Side chain swaps in a minibinder against a DUF503 protein

The starting design was a 63-residue minibinder with an opening loop and two helices, modelled against the strands of a DUF503 domain-containing protein from an Actinomycetota bacterium. All structures and binding effects described here were predicted by computation, and none was measured in a laboratory.

Target sequence: MIIAAIKVALHFDQSRSLKQKRSLLKSIIEKLKQRFNASVSEIEDQNLWQKATVGITYVSLTEFQAEKNAVLIRNFIEATGKALISRYEHEIIKIDV

Starting binder sequence: NPLLARFSSLVIAMLIDAARRSIASNRAELARSTDPEERAELRRDIAEFEALLRALLEERAAR

The two are predicted to dock like this:
Amino acid sequence: MIIAAIKVALHFDQSRSLKQKRSLLKSIIEKLKQRFNASVSEIEDQNLWQKATVGITYVSLTEFQAEKNAVLIRNFIEATGKALISRYEHEIIKIDV
Amino acid sequence: NPLLARFSSLVIAMLIDAARRSIASNRAELARSTDPEERAELRRDIAEFEALLRALLEERAAR
Repeated sequence: MIIAAIKVALHFDQSRSLKQKRSLLKSIIEKLKQRFNASVSEIEDQNLWQKATVGITYVSLTEFQAEKNAVLIRNFIEATGKALISRYEHEIIKIDV
Repeated sequence: NPLLARFSSLVIAMLIDAARRSIASNRAELARSTDPEERAELRRDIAEFEALLRALLEERAAR
């Protein structure tokens, strides 16, 4: 069993208000949850107009699948065209349950 | 589980949600599958995610 966590910093060049940032971010978060069976939350920068730090957590049966999902998640965020990735940190932990 | 005890309560809550999403997704796939080998693999995968979910719920309850 693999536990995976991503910490990703997003920049929203288009955003001119906190409301606009939150709308763009909500769209990304809901798609990530559905597509990757992931839990996703904004964990830092909640009051910034053009920046969000998002935690993404998912589980996989293999390390290979966990690493593949990390690449697919990054590519998915970039493909939205809604945000730029300024930092992308990925960690995996193997556990026996 | 000593590894789970190292996670914050926020991370434990996120992992519970992620485990539940994985179980639901694999159950939906199982319901659509007609290949016996695929169905057997899906049942094993669901059981592994269910074991993780039980361990996470036990960890949350201990806090």

The binder's loop lay over the target's hydrophobic Ile3, Ile93 and Ile95. Its first helix crossed a more polar stretch, including target Asn37, Ser39 and Thr57, and its second covered target Met1, Val59, Leu61 and Val97. Each variant was made from, and compared with, the best design so far, called the parent sequence.

The first variant combined Met14Asp, Asp17Tyr, Asp45Ser and Ala51Val. In the binder's first helix, Met14 had rested on target Ser39 and Thr57, and Asp17 had hydrogen-bonded to that serine. In the second, Asp45 had met target Leu61 and Ala51 had grazed target Val97. The swaps were predicted to destabilize the complex greatly, and no reliable pose emerged. Burying a charge in place of methionine may have been costly, since charged groups resist giving up their water.

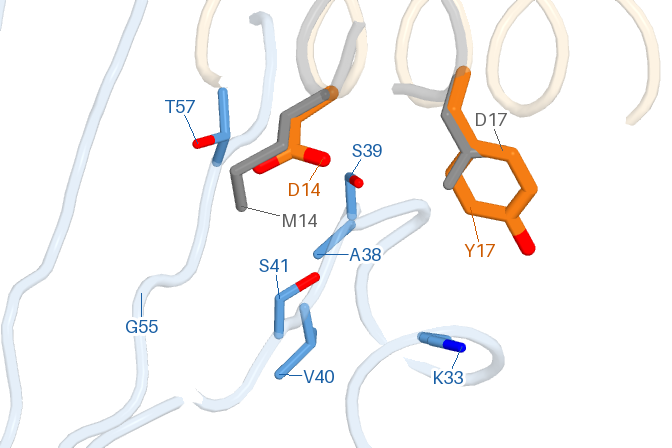
Met14Asp and Asp17Tyr are laid onto the parent's pose near target Ser39 and Thr57, with old side chains gray, new ones orange and target residues blue. Throughout, dashed lines are the polar contacts of just the one model drawn; the description keeps to bonds found in a majority of the models.

Phe7Val, Leu15Tyr and Leu52Ile altered the loop and both helices. Binder Phe7 had touched target Ile3 and Ile93, Leu15 had touched target Ile3 and Thr57, and Leu52 had covered target Met1, Val59 and Val97. This variant was far inferior by the score and could not be placed with confidence. Reshaping several hydrophobic contacts at once probably spoiled the fit.

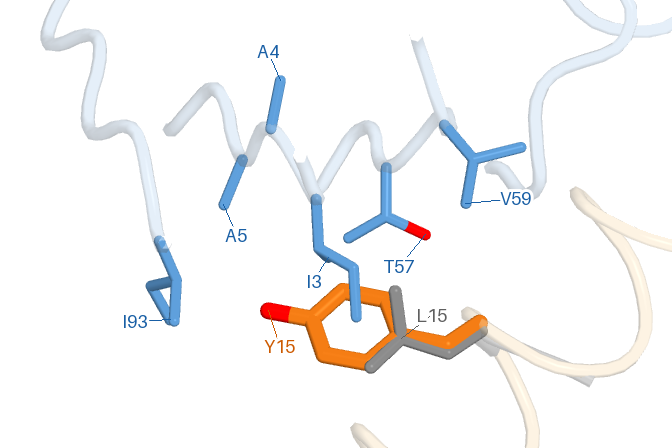
Leu15Tyr is shown with target Ile3, Ala4 and Thr57.

Next came Met14Gln, Ser25Glu, Asp45Tyr and Ala55Glu. Besides revisiting binder Met14 and Asp45, these replaced Ser25, which had hydrogen-bonded to target Asn37, and Ala55, which had brushed target Val97. The modelled interface deteriorated sharply, leaving no dependable pose. Both polar replacements for Met14 had now fared badly, although the accompanying swaps could have been responsible.

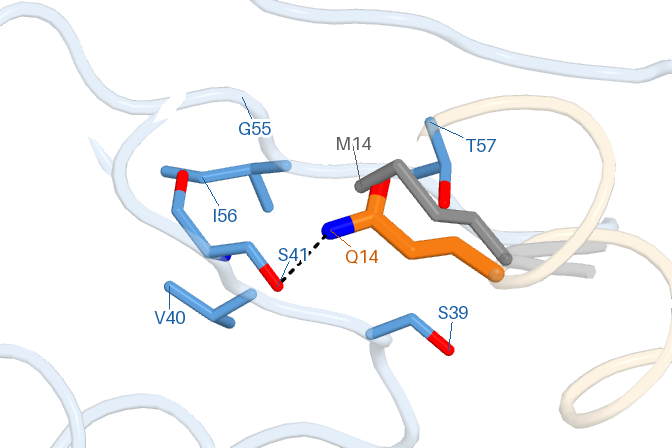
Met14Gln is shown beside target Ser39, Ser41 and Thr57.

Ser22Thr changed a single first-helix residue that had only skimmed target Asn37 and Val59. It was predicted to stabilize the complex, and the variant became the parent sequence. Thr22 settled against target Val59, while binder Ala18 lost contact with target Tyr58. Threonine keeps serine's hydroxyl and adds a methyl group, which likely suited the nonpolar valine.

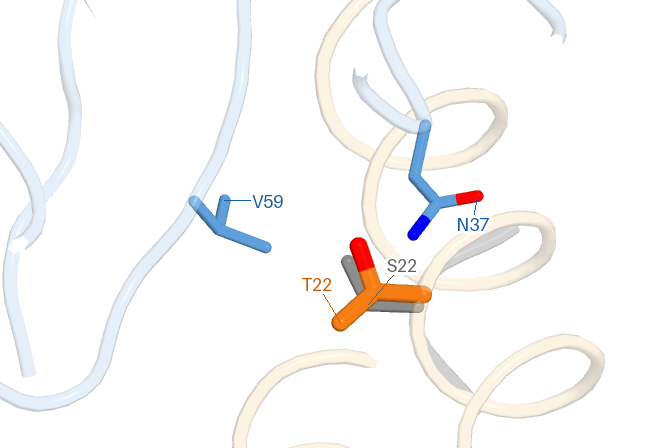
Ser22Thr is shown with target Asn37 and Val59.

Arg21Gln, Thr22Asn and Ser25Leu followed in the same helix. Binder Arg21 had leaned on target Asn37 and Lys33, close to the lysine's like charge, while Thr22 had met target Val59 and Ser25 had bonded to target Asn37. By the score, the result was much inferior. With no trustworthy pose, the cause remained uncertain, but losing these contacts may have outweighed any relief from charge repulsion.

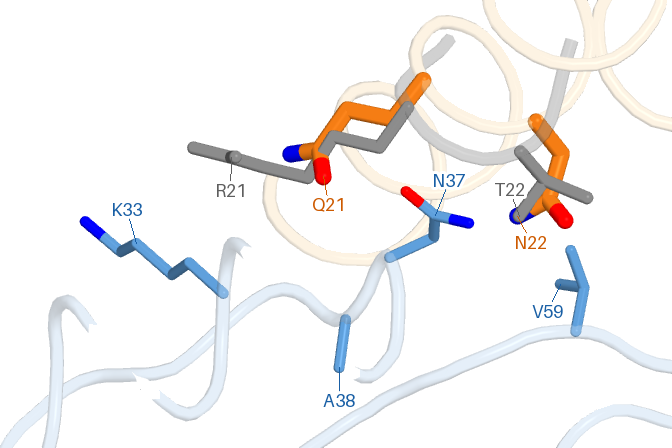
Arg21Gln and Thr22Asn appear near target Lys33, Asn37 and Val59.

Ala55Leu enlarged the second-helix alanine that had brushed target Val97. Predicted stability was essentially unchanged, so the parent sequence stayed. Leucine made fuller contact with that valine, and binder Met14 gained contacts with target Ser41, Gly55 and Thr57, but binder Asn1 lost its hydrogen bond to the backbone of target Asp96. The gains and the loss may have cancelled.

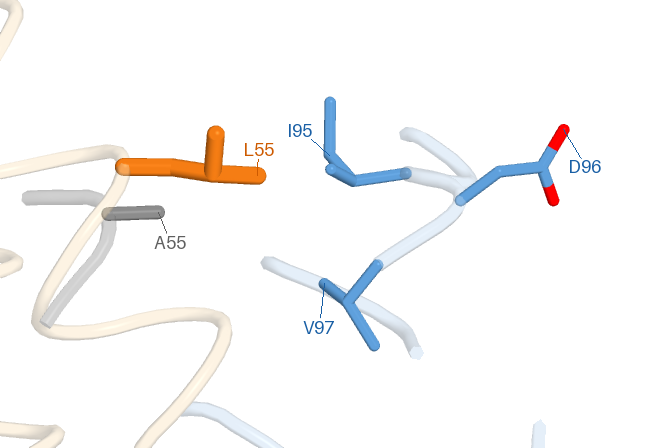
Ala55Leu is shown with target Ile95, Asp96 and Val97.

Ala55Leu then returned alongside Asn1His and Leu15Phe. Binder Asn1 had bonded to target Asp96, Leu15 had lain on target Ile3 and Thr57, and Ala55 had hardly reached target Val97. The modelled interface improved, and all three swaps entered the parent sequence. Phe15 kept leucine's partners and added target Ala4, whereas His1 and Leu55 only grazed target Ile95. Elsewhere, binder Arg6 formed a salt bridge with target Glu91 and Leu3 reached target Ile93. A broad ring covering more of the strands was a plausible source of the gain, though Leu15Phe was never tested alone.

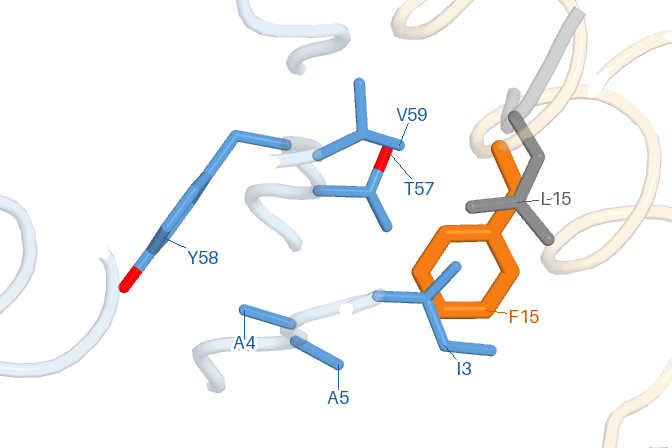
Leu15Phe is shown among target Ile3, Ala4 and Thr57.

Another variant carried Val11Phe, Ala18Asn, Thr22Gln and Ser25Ala along the first helix. Binder Val11 had skimmed target Thr57, Ala18 was back against target Tyr58, and Thr22 and Ser25 had held target Val59 and Asn37, respectively. The set was predicted to destabilize the complex. Phe11 reached target Ile43, Gly55 and Thr57, and Asn18 hydrogen-bonded to target Ser39, Thr57 and Tyr58. However, Ala25 made no lasting contact, and binder Met14 lost its backbone bond to target Thr57. New hydrogen bonds replace bonds to water, so they may have repaid too little of what was lost.

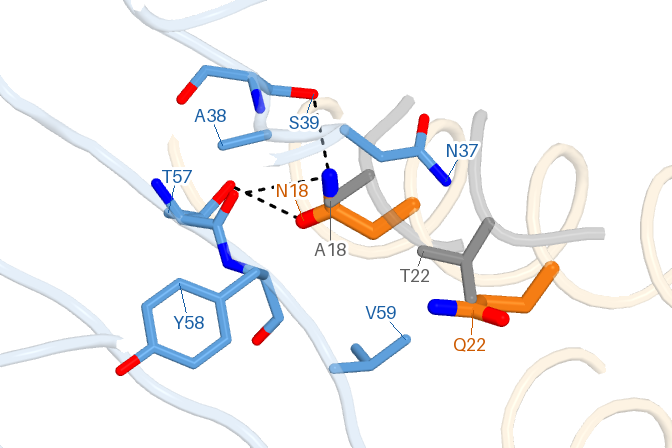
Ala18Asn and Thr22Gln appear with target Ser39, Thr57, Tyr58 and Val59.

Leu4Ala, Leu10Ser and Glu48Lys came together. In the binder's loop, Leu4 had rested on target Ile95. In the helices, Leu10 had lightly touched target Ile43, and Glu48 had skirted target Met1, Leu61 and Val97. This variant proved inferior by the score. Lys48 lay against target Leu61, but Ala4 and Ser10 had no consistent partners, suggesting that trimming the leucines gave up useful hydrophobic cover.

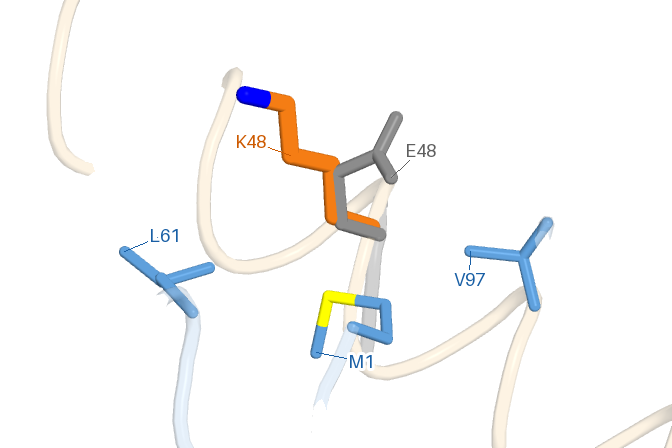
Glu48Lys is shown near target Met1, Leu61 and Val97.

Ala51Gly removed a methyl group from the second helix, where it now sat against target Val97. A large destabilization of the complex was predicted. Glycine scarcely reached the valine, and new contacts from binder Glu48 and Leu52 did not compensate. Glycine also loosens helices, so the swap probably cost both a contact and local rigidity.

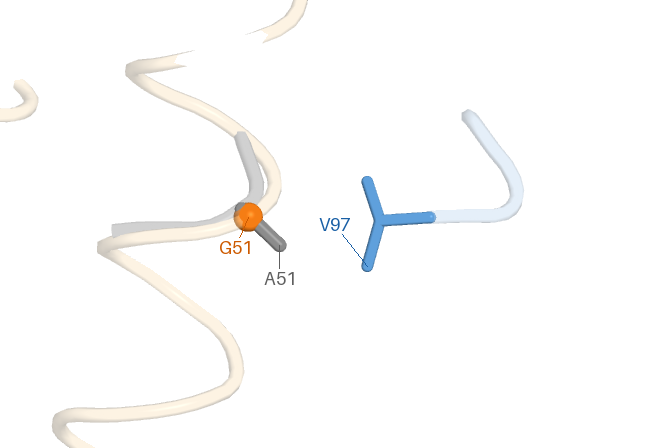
Ala51Gly is shown beside target Val97.

Ala62Ser altered the far end of the second helix, where alanine had no regular contact with the target. The variant was about level by the score and was not retained. Serine found no partner either, consistent with a mild change away from the interface.

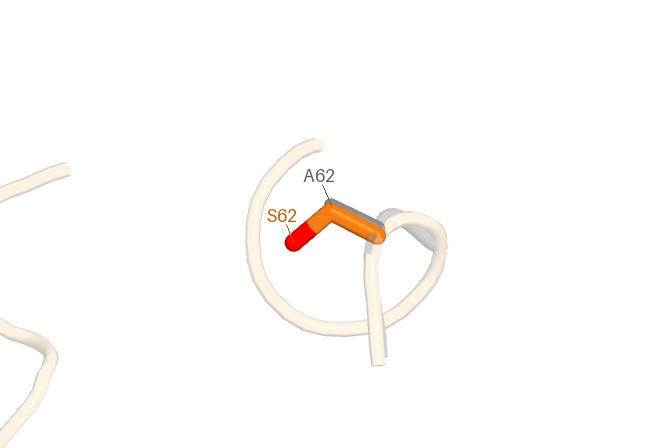
Ala62Ser is shown with no target residue near enough to draw.

Leu3Ala, Ala18Ser, Ala51Glu and Leu52Phe were tried next. Binder Leu3, Ala18 and Ala51 had touched target Ile93, Tyr58 and Val97, respectively, and Leu52 had nestled among target Met1, Ile3, Val59 and Val97. The modelled interface deteriorated greatly. Ser18 added hydrogen bonds to target Ser39 and Thr57, and Phe52 additionally reached target Ile95, but Ala3 gave up target Ile93 and Glu51 pressed against target Val97. Lost loop packing, a charge beside valine or crowding by the ring could each have contributed.

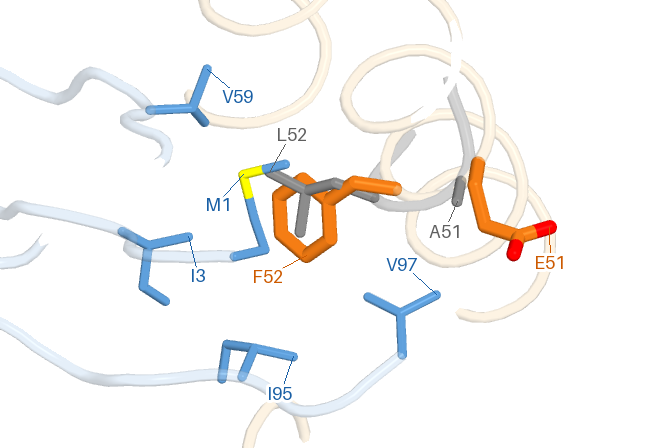
Leu52Phe and Ala51Glu appear with target Met1, Ile3, Val59, Ile95 and Val97.

Leu3Ile changed the branching of the loop residue that had rested on target Ile93. The modelled interface neither improved nor deteriorated appreciably, and the parent sequence was kept. The isoleucine shifted to target Ile95 and binder Phe7 regained target Ile3, while binder Arg6 lost its salt bridge. One hydrophobic contact apparently served about as well as the other.

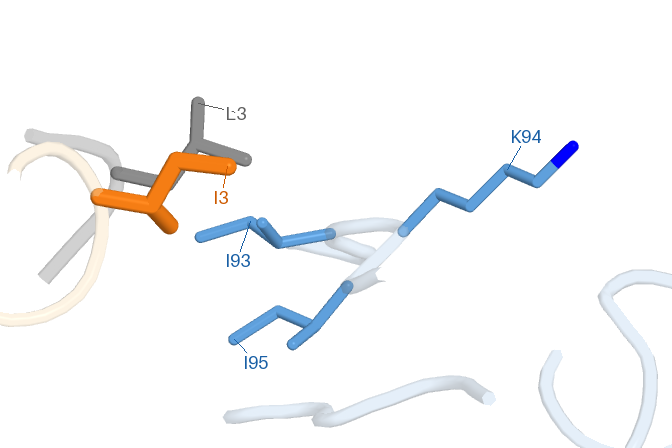
Leu3Ile is shown with target Ile93, Lys94 and Ile95.

Leu3Ile was then combined with Asp17Glu, Asn26Thr and Leu56Phe. Binder Leu3 had touched target Ile93 and Asp17 had bonded to target Ser39, while Asn26 in the first helix and Leu56 in the second had no lasting partners. Superior by the score, this variant became the parent sequence. Binder Ile3 met target Ile95, Glu17 preserved the serine bond, Thr26 stayed out of contact, and Phe56 reached target Ile3 and Val59. Since Leu3Ile alone had been neutral, the ring's new hydrophobic contact was the likeliest explanation, though no variant isolated it.

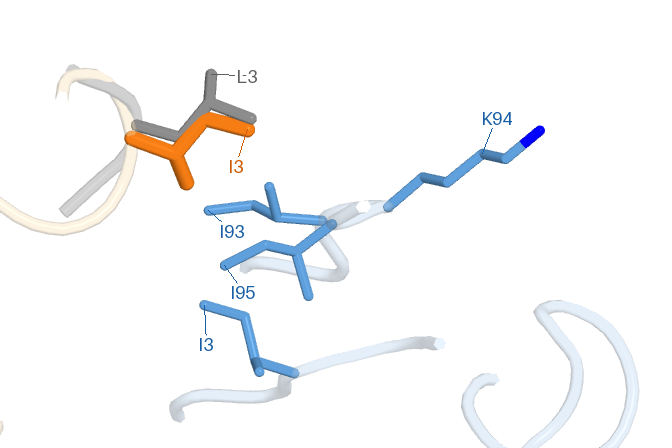
Leu3Ile appears beside the target's Ile3, Ile93 and Ile95.

Phe15Val, Ala19Met, Ser25Arg and Glu48Tyr involved both helices. Binder Phe15 had covered target Ile3, Ala4 and Thr57, and Ala19 had grazed target Val59. Ser25 had bonded to target Asn37, and Glu48 had met target Met1. Together the swaps were predicted to destabilize the complex severely. Met19 and Tyr48 made new contacts around target Met1, but Val15 retained only target Ile3, Arg25 touched target Asn37 without a hydrogen bond, and binder Arg6 lost its salt bridge. Added bulk elsewhere seemingly could not replace those interactions.

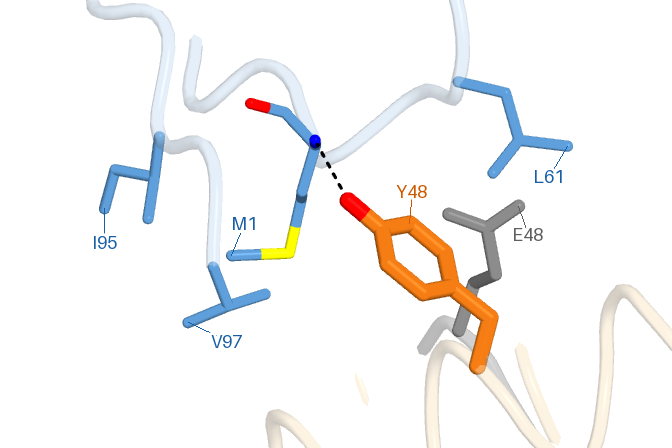
Glu48Tyr is shown with target Met1, Leu61 and Val97.

Phe7Arg, Ala18Leu and Glu48Gln made up a further variant. Binder Phe7 had covered target Ile3 and Ile93, Ala18 had fitted against target Tyr58, and Glu48 had touched target Met1. The outcome was far inferior by the score, with no reliable pose to inspect. Arginine may have been ill suited to the isoleucines, and leucine may have been too large for alanine's place.

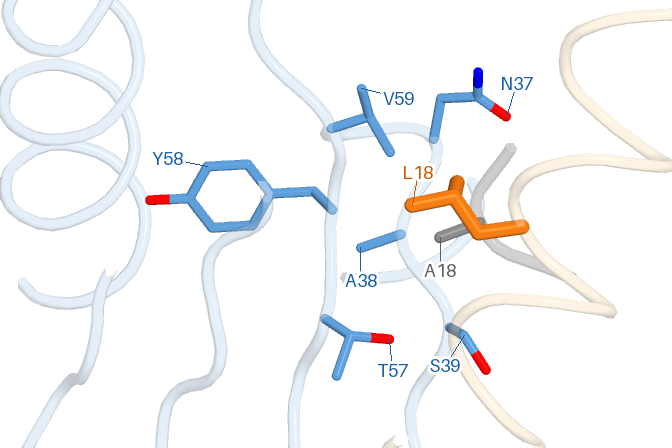
Ala18Leu is shown near target Ser39, Thr57 and Tyr58.

The best design overall carried Asn1His, Leu3Ile, Leu15Phe, Asp17Glu, Ser22Thr, Asn26Thr, Ala55Leu and Leu56Phe. It was far superior to the start by the score, and its interface was predicted with confidence.

Final binder sequence: HPILARFSSLVIAMFIEAARRTIASTRAELARSTDPEERAELRRDIAEFEALLRLFLEERAAR

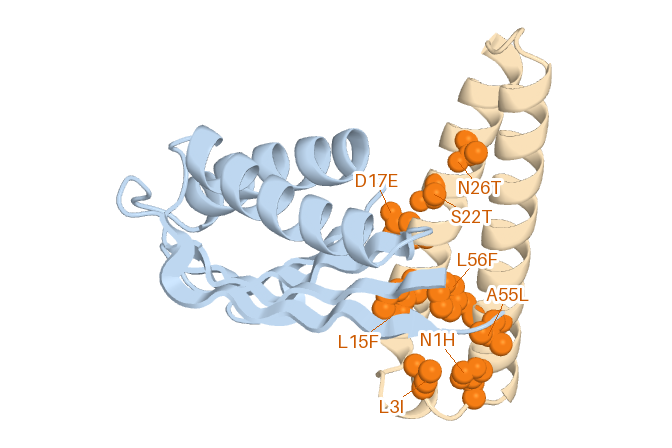
The final complex shows the target in pale blue and the binder in pale orange, with side chains that differ from the start as orange spheres.

Against this target, the predictions favored broad hydrophobic cover of the strands. In the binder, that meant phenylalanines at 7, 15 and 56 around target Ile3, Phe49 and Leu52 over target Met1 and Val59, and aliphatic residues at 3 and 4 beside target Ile95. Binder Met14 spanned the surface between target Ser39 and Thr57. Single swaps gave the clearest support, for threonine over serine at binder position 22 and alanine over glycine at 51.

The favored design also kept a small residue at binder position 18, hydrogen-bond partners at 17 and 25 for target Ser39 and Asn37, and Arg6 paired with target Glu91. On the less certain evidence of grouped swaps, the predictions argued against polar replacements for binder Met14, shrinking the hydrophobic anchors, and charges at binder positions 7 or 51. They favored extending nonpolar contact while keeping the anchors in place, and extra contacts alone did not guarantee a better design.